# Editing a nanobody against HypA

The target is the hydrogenase expression/synthesis protein HypA from Eubacteriales: MHEASIAAEILMIVFTNIKAYNLKRVTLVLIKVGTFNAIDKESLTFAFNALTKGTACEGATIDLVTIDGFELLVEKIEGE

The starting binder is a 122-residue nanobody: QWQLVESGGGLVQAGGSLRLSCTASGFSISTYVMGWYRQTAGNEREWVAAIDTDGGTGYADSVKGRFTISRDNAKNTVYLQMNSLKPEDTAVYYCAARPLYALRINEKSLYWGQGTPVTVSS

The two are predicted to dock like this:
């Protein structure tokens, strides 16, 4: 399934933005997900948590906003 | 650079059929999720249909059973077969493309064509 690949892509984008914004820790990643993509939040969260252990993103909340269509993007990153 | 060019729009009577085409240049659609949106004046674009790289399809409830999306990777083209057309299907139809796993922050995730108008008369 696609959730592990999607989680890896999200993490890559988050790390690029950590460097750009000089963040030490990420607390929230919000993604906008088209319904066509059939992304399961629990599966995505599991994959994301597994990939983020020992990183600045460990413990961050990943959340989804759904819309009809096939869009897939990181809408917001929050951190400190 | 790359483009998406729609064709096949026009005027058709209610109950009729129309076939839209979207041909890509500058990239291969084989690794892209492809789809169609439509827009009426003063409204946001509305999703119509999508097809993934493996041929899996999805449709908005308003068109399910009447519209069929397909892809021909050899021709770098996506089609929308529209049957049993209704006046409420009148819109500008846009082809859209998204790389399978490429995410973007604070930017639109879809690449768009210029649109092809469809008018369904009663």
């Amino acid at each position: 399934m696609h959730e592990a690949s999607i989680a890896a892509e999200i993490l890559m984008i988050v790390f690029t933005n950590i460097k750009a914004y000089n963040l030490k820790r990420v607390t929230l990643v919000l993604i906008k997900v088209g319904t066509f993509n059939a992304i399961d939040k629990e599966s995505l969260t599991f994959a994301f948590n597994a990939l983020t252990k020992g990183t600045a993103c460990e413990g961050a909340t990943i959340d989804l906003v759904t819309i009809d269509g096939f869009e897939l993007l990181v809408e917001k990153i929050e951190g400190e | 650079q790359w483009q998406l060019v729609e064709s096949g729009g026009g005027l058709v009577q209610a109950g009729g059929s129309l076939r839209l085409s979207c041909t890509a240049s500058g990239f291969s659609i084989s690794t892209y999720v492809m789809g169609w949106y439509r827009q009426t004046a003063g409204n946001e674009r509305e999703w119509v249909a999508a097809i993934d790289t493996d041929g899996g399809t999805g449709y908005a409830d308003s068109v399910k059973g009447r519209f069929t999306i397909s892809r021909d990777n050899a021709k770098n083209t996506v089609y929308l077969q529209m049957n049993s057309l209704k006046p409420e299907d009148t819109a500008v139809y846009y082809c859209a493309a998204r790389p399978l796993y490429a995410l973007r922050i604070n930017e639109k995730s879809l690449y768009w064509g210029q649109g092809t108008p469809v008018t369904v008369s009663s």

The site combines HypA's helical residues, including Glu9, Ile10, Ile13, Phe36 and Asn37, with a loop from Asp68 to Glu71 and a strand from Leu72 to Ile77. The nanobody gathers framework and CDR side chains around target Phe36 and Phe70, while its CDR3 runs along the strand. Numbering is sequential along each chain and follows no antibody scheme.

All structures and changes in binding described here are computed predictions, with no measurement to confirm them. Each variant is made from, and compared with, the best design so far, called the reference.

## Gly56→Arg

Q: Binder Gly56, in CDR2, only grazes target Phe36. What happens when it becomes arginine?

A: The variant ranks better and becomes the reference. Arg56 lies against target Phe36 and hydrogen-bonds to its backbone. The gain probably comes from placing a side chain where glycine offers none.

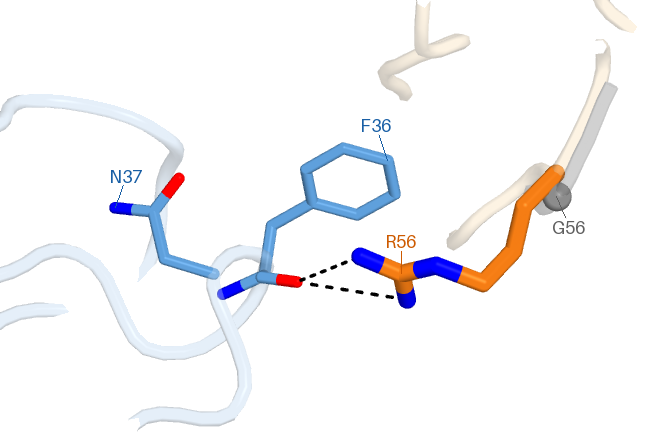
Gly56→Arg beside target Phe36 and Asn37, with the old residue in gray, the new side chain in orange and target residues in blue. Each close-up shows one of several predicted models, with close polar atoms joined by dashes; a bond that most other predictions lack is treated as absent in the text.

## Gly35→Val and Asn106→Arg

Q: Binder Gly35 brushes target Phe70, and binder Asn106 pairs backbone to backbone with target Val74. How do valine and arginine, respectively, fare here?

A: They come out far behind in the prediction, and no reliable binding arrangement emerges. Valine may crowd target Phe70, although arginine could also disturb the strand pairing.

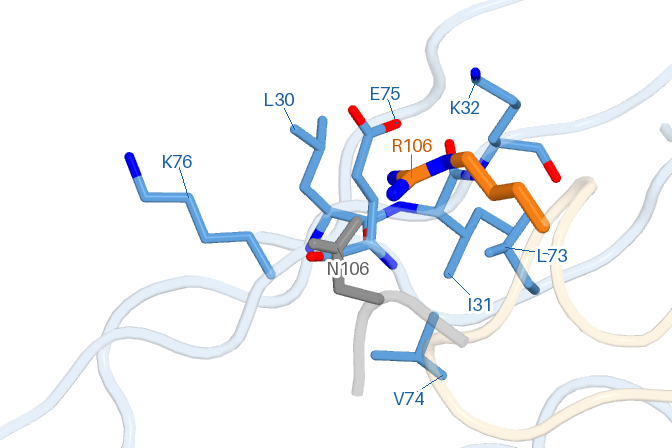
Asn106→Arg, overlaid on the earlier design's pose, near target Leu73, Val74, Glu75 and Lys76.

## Asp52→Gly and Leu110→Phe

Q: Binder Asp52 rests on target Phe36, and binder Leu110 on target Phe70 and Glu71. What follows from trimming the first to glycine and enlarging the second to phenylalanine?

A: The ranking hardly moves, so the reference stays. Gly52 keeps only faint contact with target Phe36, Phe110 meets the same partners as leucine, and binder Ser109 loses its hold on target Leu72 and Leu73. Both edits may be tolerated, or their effects may cancel.

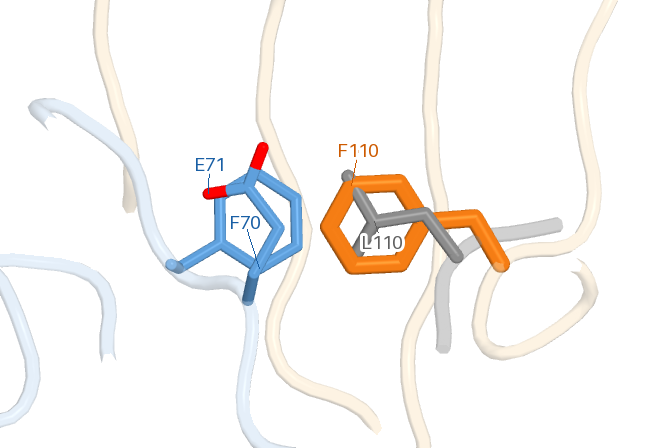
Leu110→Phe with target Phe70 and Glu71.

## Ala96→Gln

Q: Binder Ala96, at the base of CDR3, lightly touches target Phe70. What does glutamine do in its place?

A: It is predicted to weaken binding greatly, leaving no dependable model of the complex. As the only edit, it accounts for the loss. A long polar side chain probably fits poorly in the space beside the target's aromatic ring.

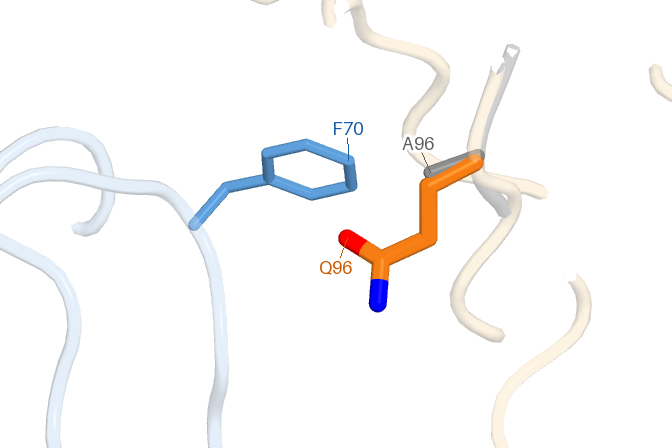
Ala96→Gln next to target Phe70.

## Arg56→Tyr and Ala102→Leu

Q: Binder Arg56 packs against target Phe36 and bonds to its backbone, while Ala102 in CDR3 has no consistent partner. How does a variant with Tyr56 and Leu102 compare?

A: It ranks about level and is not kept. Tyr56 retains the packing without the hydrogen bond. Leu102 reaches target Ile10, Ile13 and Leu72 through Val74 and makes a backbone hydrogen bond to target Glu9, while binder Ile105 leaves target Asn17. Leucine suits this hydrophobic patch, so the losses may be masking a gain.

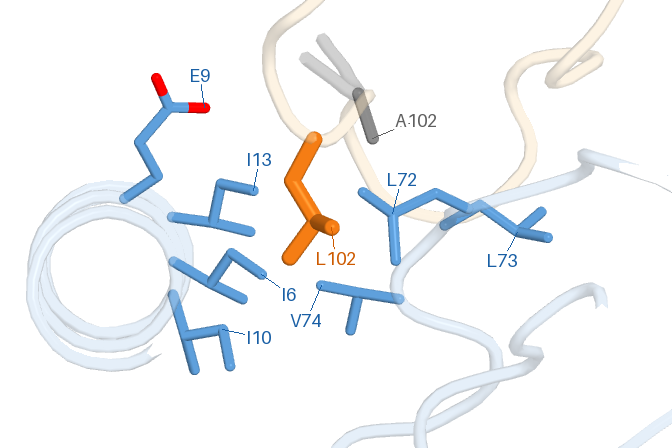
Ala102→Leu, with the old binder overlaid on the new pose, among target Glu9, Ile10, Ile13, Leu72 and Val74.

## Val33→Ala and Ser109→Ile

Q: Binder Val33, in CDR1, contacts target Phe36 and Phe70. Binder Ser109 hydrogen-bonds to the backbone of target Leu72 and touches its neighbor Leu73. What if they become alanine and isoleucine?

A: The variant ranks far worse, and its placement on the target is uncertain. Alanine presumably covers less of the rings, while isoleucine replaces a hydroxyl with bulk beside the strand. Either could contribute.

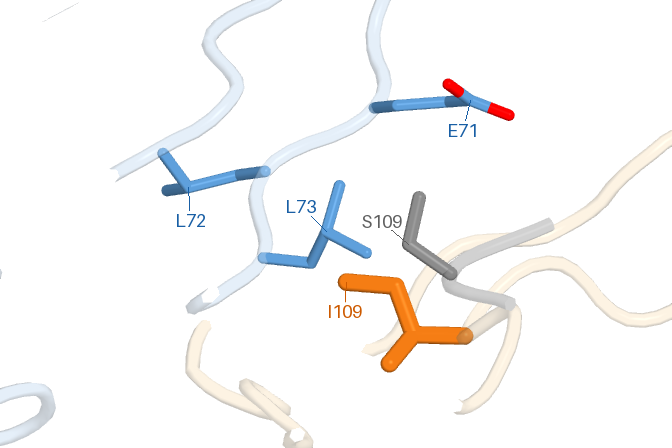
Ser109→Ile alongside target Glu71, Leu72 and Leu73.

## Arg56→Tyr and Ile105→Leu

Q: Tyrosine again replaces binder Arg56 at target Phe36. Leucine also replaces binder Ile105, which in the reference meets target Asn17, Tyr21 and Ile77. Where does this pair rank?

A: Predicted binding is essentially unchanged, and the reference stands. Tyr56 rests on target Phe36, and Leu105 on target Val74 and Ile77. This suggests that arginine's hydrogen bond is dispensable and that binder position 105 accepts another hydrophobic shape.

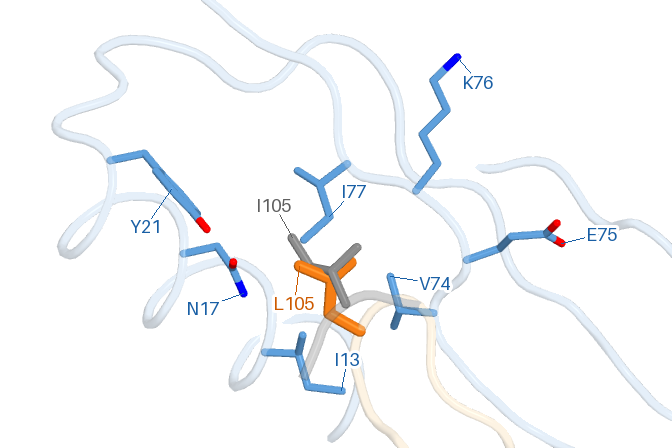
Ile105→Leu near target Asn17, Tyr21, Val74 and Ile77.

## Arg98→Trp and Leu110→Ile

Q: Arg98 in CDR3 hydrogen-bonds to the backbone of target Phe70 and lies along Phe70 through Leu72. Binder Leu110 also contacts target Phe70 and Glu71. What is the effect of Trp98 with Ile110?

A: Predicted binding weakens sharply, with no convincing complex. Tryptophan's rigid ring probably cannot reproduce arginine's reach and bonding geometry, though isoleucine's different branching may also matter.

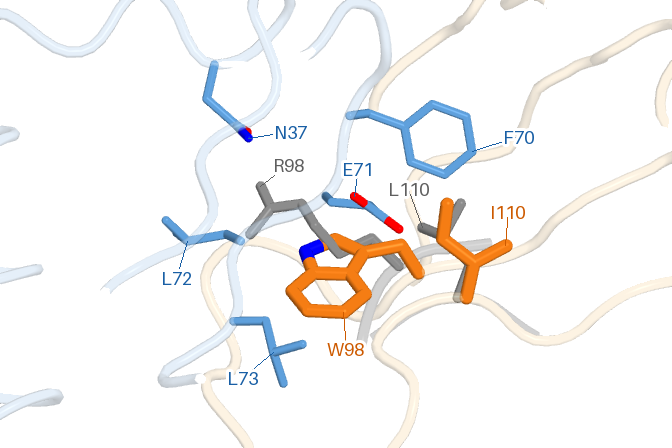
Arg98→Trp and Leu110→Ile with target Asn37 and Phe70 through Leu73.

## Gly35→Tyr and Tyr101→Asn

Q: Binder Gly35 sits just within reach of target Phe70, and Tyr101 in CDR3 leans on target Glu9. How do Tyr35 and Asn101 perform?

A: This variant falls far behind, and the prediction cannot place it reliably. As with valine, added bulk at binder position 35 may obstruct target Phe70, but neither variant tests that position alone.

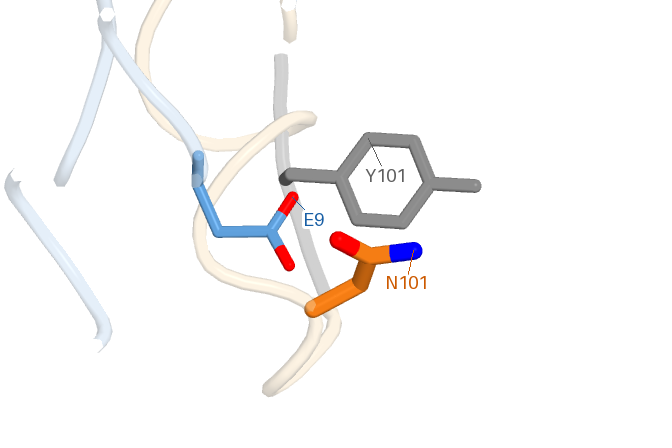
Tyr101→Asn, superimposed on the earlier design's pose, beside target Glu9.

## Arg98→Tyr and Ser109→Asp

Q: Binder Arg98 and Ser109 hydrogen-bond to the target backbone at Phe70 and Leu72, respectively. What comes of substituting tyrosine and aspartate?

A: The pair ranks much worse and yields no trustworthy pose. Removing a positive charge and adding a negative one near target Glu71 may be unfavorable, and both backbone bonds are put at risk.

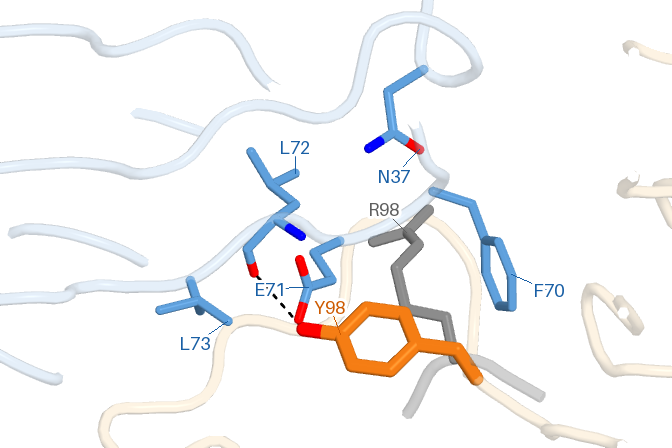
Arg98→Tyr near target Asn37, Phe70, Glu71 and Leu72.

## Val33→Ile and Gly58→Leu

Q: Binder Val33 sits against target Phe36 and Phe70, while Gly58 in CDR2 skims target Phe36. How does enlarging them to isoleucine and leucine change the prediction?

A: The variant comes out far behind, without a settled binding position. Space around the target's rings may be too tight for one or both larger side chains.

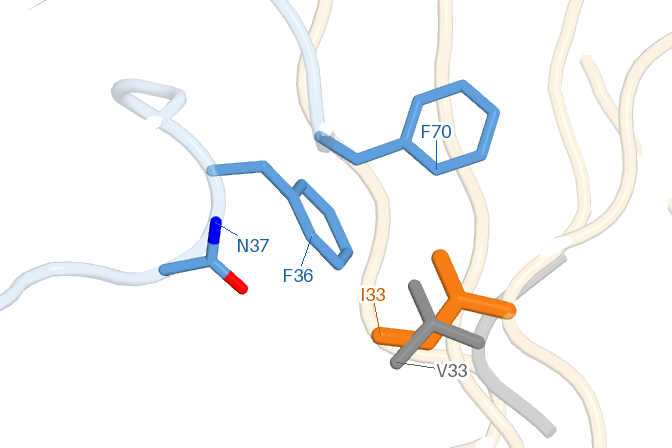
Val33→Ile with target Phe36, Asn37 and Phe70.

## Arg56→Lys and Tyr101→Leu

Q: Binder Arg56 bonds to and packs against target Phe36, and binder Tyr101 contacts target Glu9. What happens with lysine and leucine in their places?

A: The result is roughly a tie, and neither edit is carried forward. Lys56 only brushes target Phe36 and Ala38, and Leu101 scarcely reaches target Glu9. The contacts do not explain why the ranking holds, but neither old side chain appears essential.

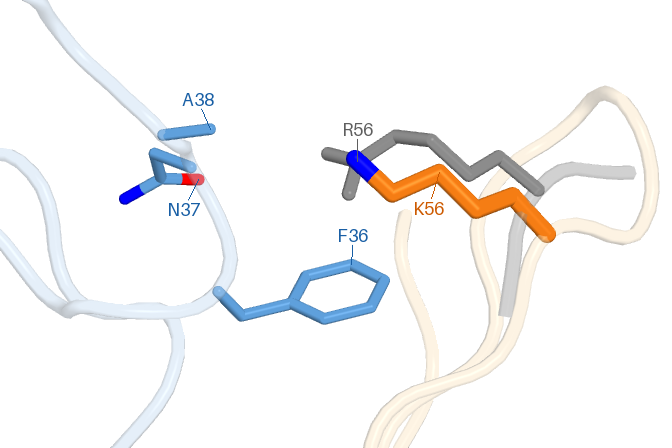
Arg56→Lys beside target Phe36, Asn37 and Ala38.

## Thr57→Trp and Arg98→Val

Q: Thr57 in CDR2 has marginal contact with target Phe36, and binder Arg98 spans target Phe70 through Leu72. How does the design fare with Trp57 and Val98?

A: It ranks far worse, and no credible pose is found. Valine cannot supply arginine's side-chain hydrogen bond. Tryptophan may contribute, but large losses with three different replacements point to binder Arg98 as the likely common cause.

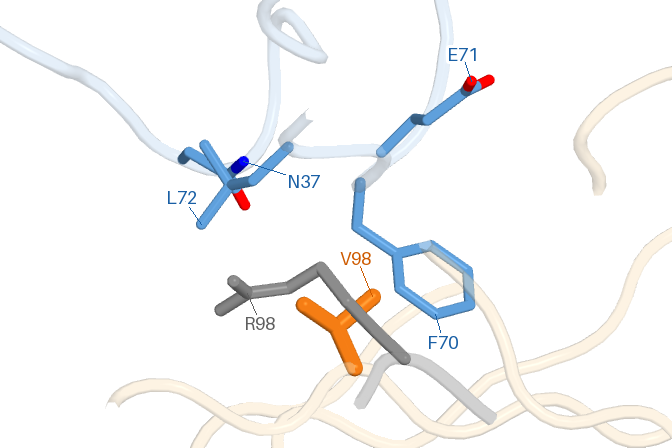
Arg98→Val with target Asn37 and Phe70 through Leu72.

## Val33→Ala and Ser109→Thr

Q: Alanine again replaces binder Val33 at target Phe36 and Phe70. This time binder Ser109, which engages target Leu72 and Leu73, becomes threonine. What is the outcome?

A: The edits are predicted to weaken binding and are dropped. Ala33 keeps target Phe70 but loses Phe36, and Thr109 keeps target Leu73 but loses the bond to Leu72. Binder Trp47 also parts from target Phe70. Looser packing around the rings is a plausible cause. The loss is milder than with Ala33 and Ile109, so position 109 seems to accept threonine more readily than isoleucine.

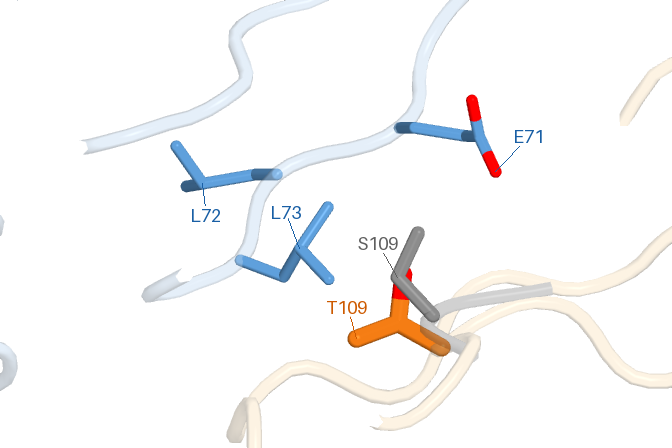
Ser109→Thr next to target Glu71, Leu72 and Leu73.

## Ala102→Ile and Arg104→Ala

Q: In the reference's CDR3, Ala102 lacks a steady contact and Arg104 only grazes target Val74. What do Ile102 and Ala104 do together?

A: They come out ahead in the prediction, and both join the reference. Ile102 nestles against target Ile6, Ile10, Ile13, Leu72 and Leu73, with a backbone hydrogen bond to target Glu9. Ala104 lightly touches target Ile13 and Val74. Filling the hydrophobic patch between helix and strand probably helps. However, Leu102 makes similar contacts in a variant that only ties, so isoleucine's shape, the smaller residue at 104 or keeping Arg56 may matter too.

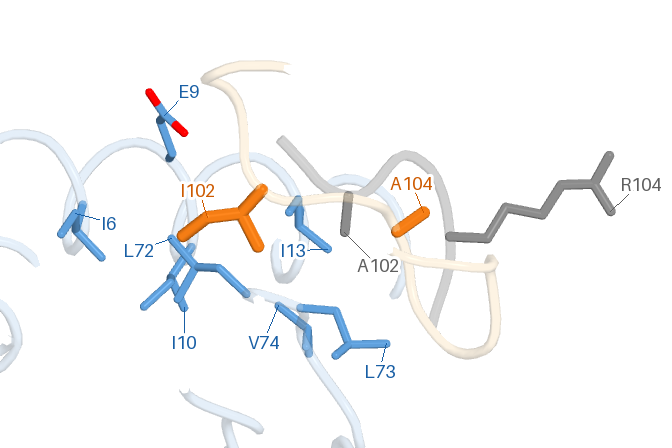
Ala102→Ile and Arg104→Ala among target Ile6, Glu9, Ile10, Ile13 and Leu72 through Val74.

## Tyr101→Arg and Leu103→Gln

Q: Binder Tyr101 now makes only slight contact with target Glu9, as does binder Leu103 with target Ile13 and Leu72 through Val74. How do arginine and glutamine compare?

A: The pair is predicted to strengthen binding and is kept. Gln103 forms backbone-to-backbone hydrogen bonds with target Leu72 and Val74 and rests on target Leu73, while Arg101 just reaches target Glu9 and Leu72. Binder Ile102 trades target Ile13 for Val74, and binder Ala104 settles onto that Ile13. Binder Ser109 shifts its hydrogen bond from target Leu72 to Glu71.

Closer strand pairing may explain the gain. Those bonds use the backbone, so they suggest a change in how the loop sits. Arginine's charge may also complement target Glu9, and neither edit can be credited alone.

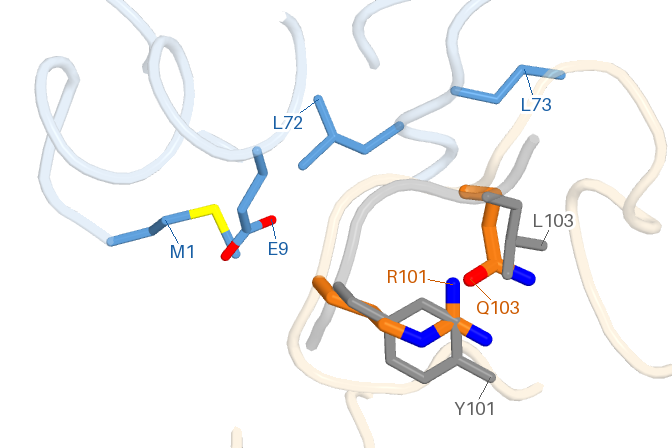
Leu103→Gln and Tyr101→Arg with target Met1, Glu9, Leu72 and Leu73.

## The resulting design

The best design overall ranks far better than the start and carries Gly56→Arg, Tyr101→Arg, Ala102→Ile, Leu103→Gln and Arg104→Ala.

Its sequence is: QWQLVESGGGLVQAGGSLRLSCTASGFSISTYVMGWYRQTAGNEREWVAAIDTDGRTGYADSVKGRFTISRDNAKNTVYLQMNSLKPEDTAVYYCAARPLRIQAINEKSLYWGQGTPVTVSS

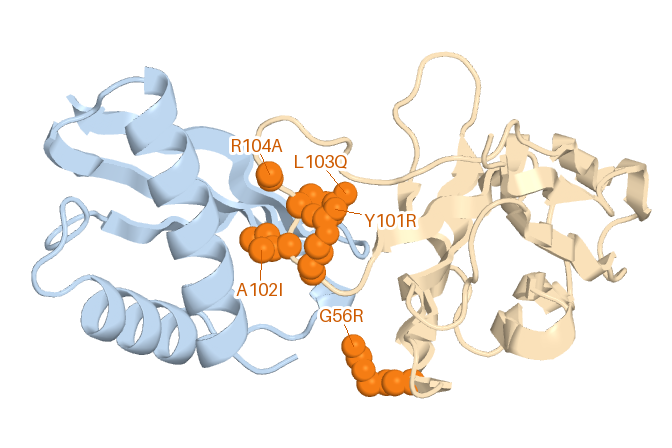
The whole final complex, with the target in pale blue, the binder in pale orange and side chains that differ from the start as orange spheres.

## What HypA wants from a binder

The predictions favor a close fit around target Phe36 and Phe70, supplied by binder Val33, Tyr37, Trp47, Ala50, Ala96 and Leu110. They also favor keeping binder Arg98, which hydrogen-bonds to target Asn37 and the Phe70 backbone. At binder position 56, arginine ranks above glycine, and tyrosine and lysine appear comparable to arginine in paired edits.

Along CDR3, the favored arrangement puts hydrophobic Ile102 between the target's helix and strand, with Arg101 before it and a small Ala104 nearby. The backbone of Gln103 pairs with target Leu72 and Val74, and a small polar Ser109 bonds to target Glu71.

The clearest edit to avoid is glutamine at binder position 96, where a small side chain seems needed. With less certainty, because the edits come in pairs, the predictions also disfavor adding bulk at binder Gly35 or Gly58, resizing Val33, replacing Arg98, or putting a bulky hydrophobic or acidic residue at position 109.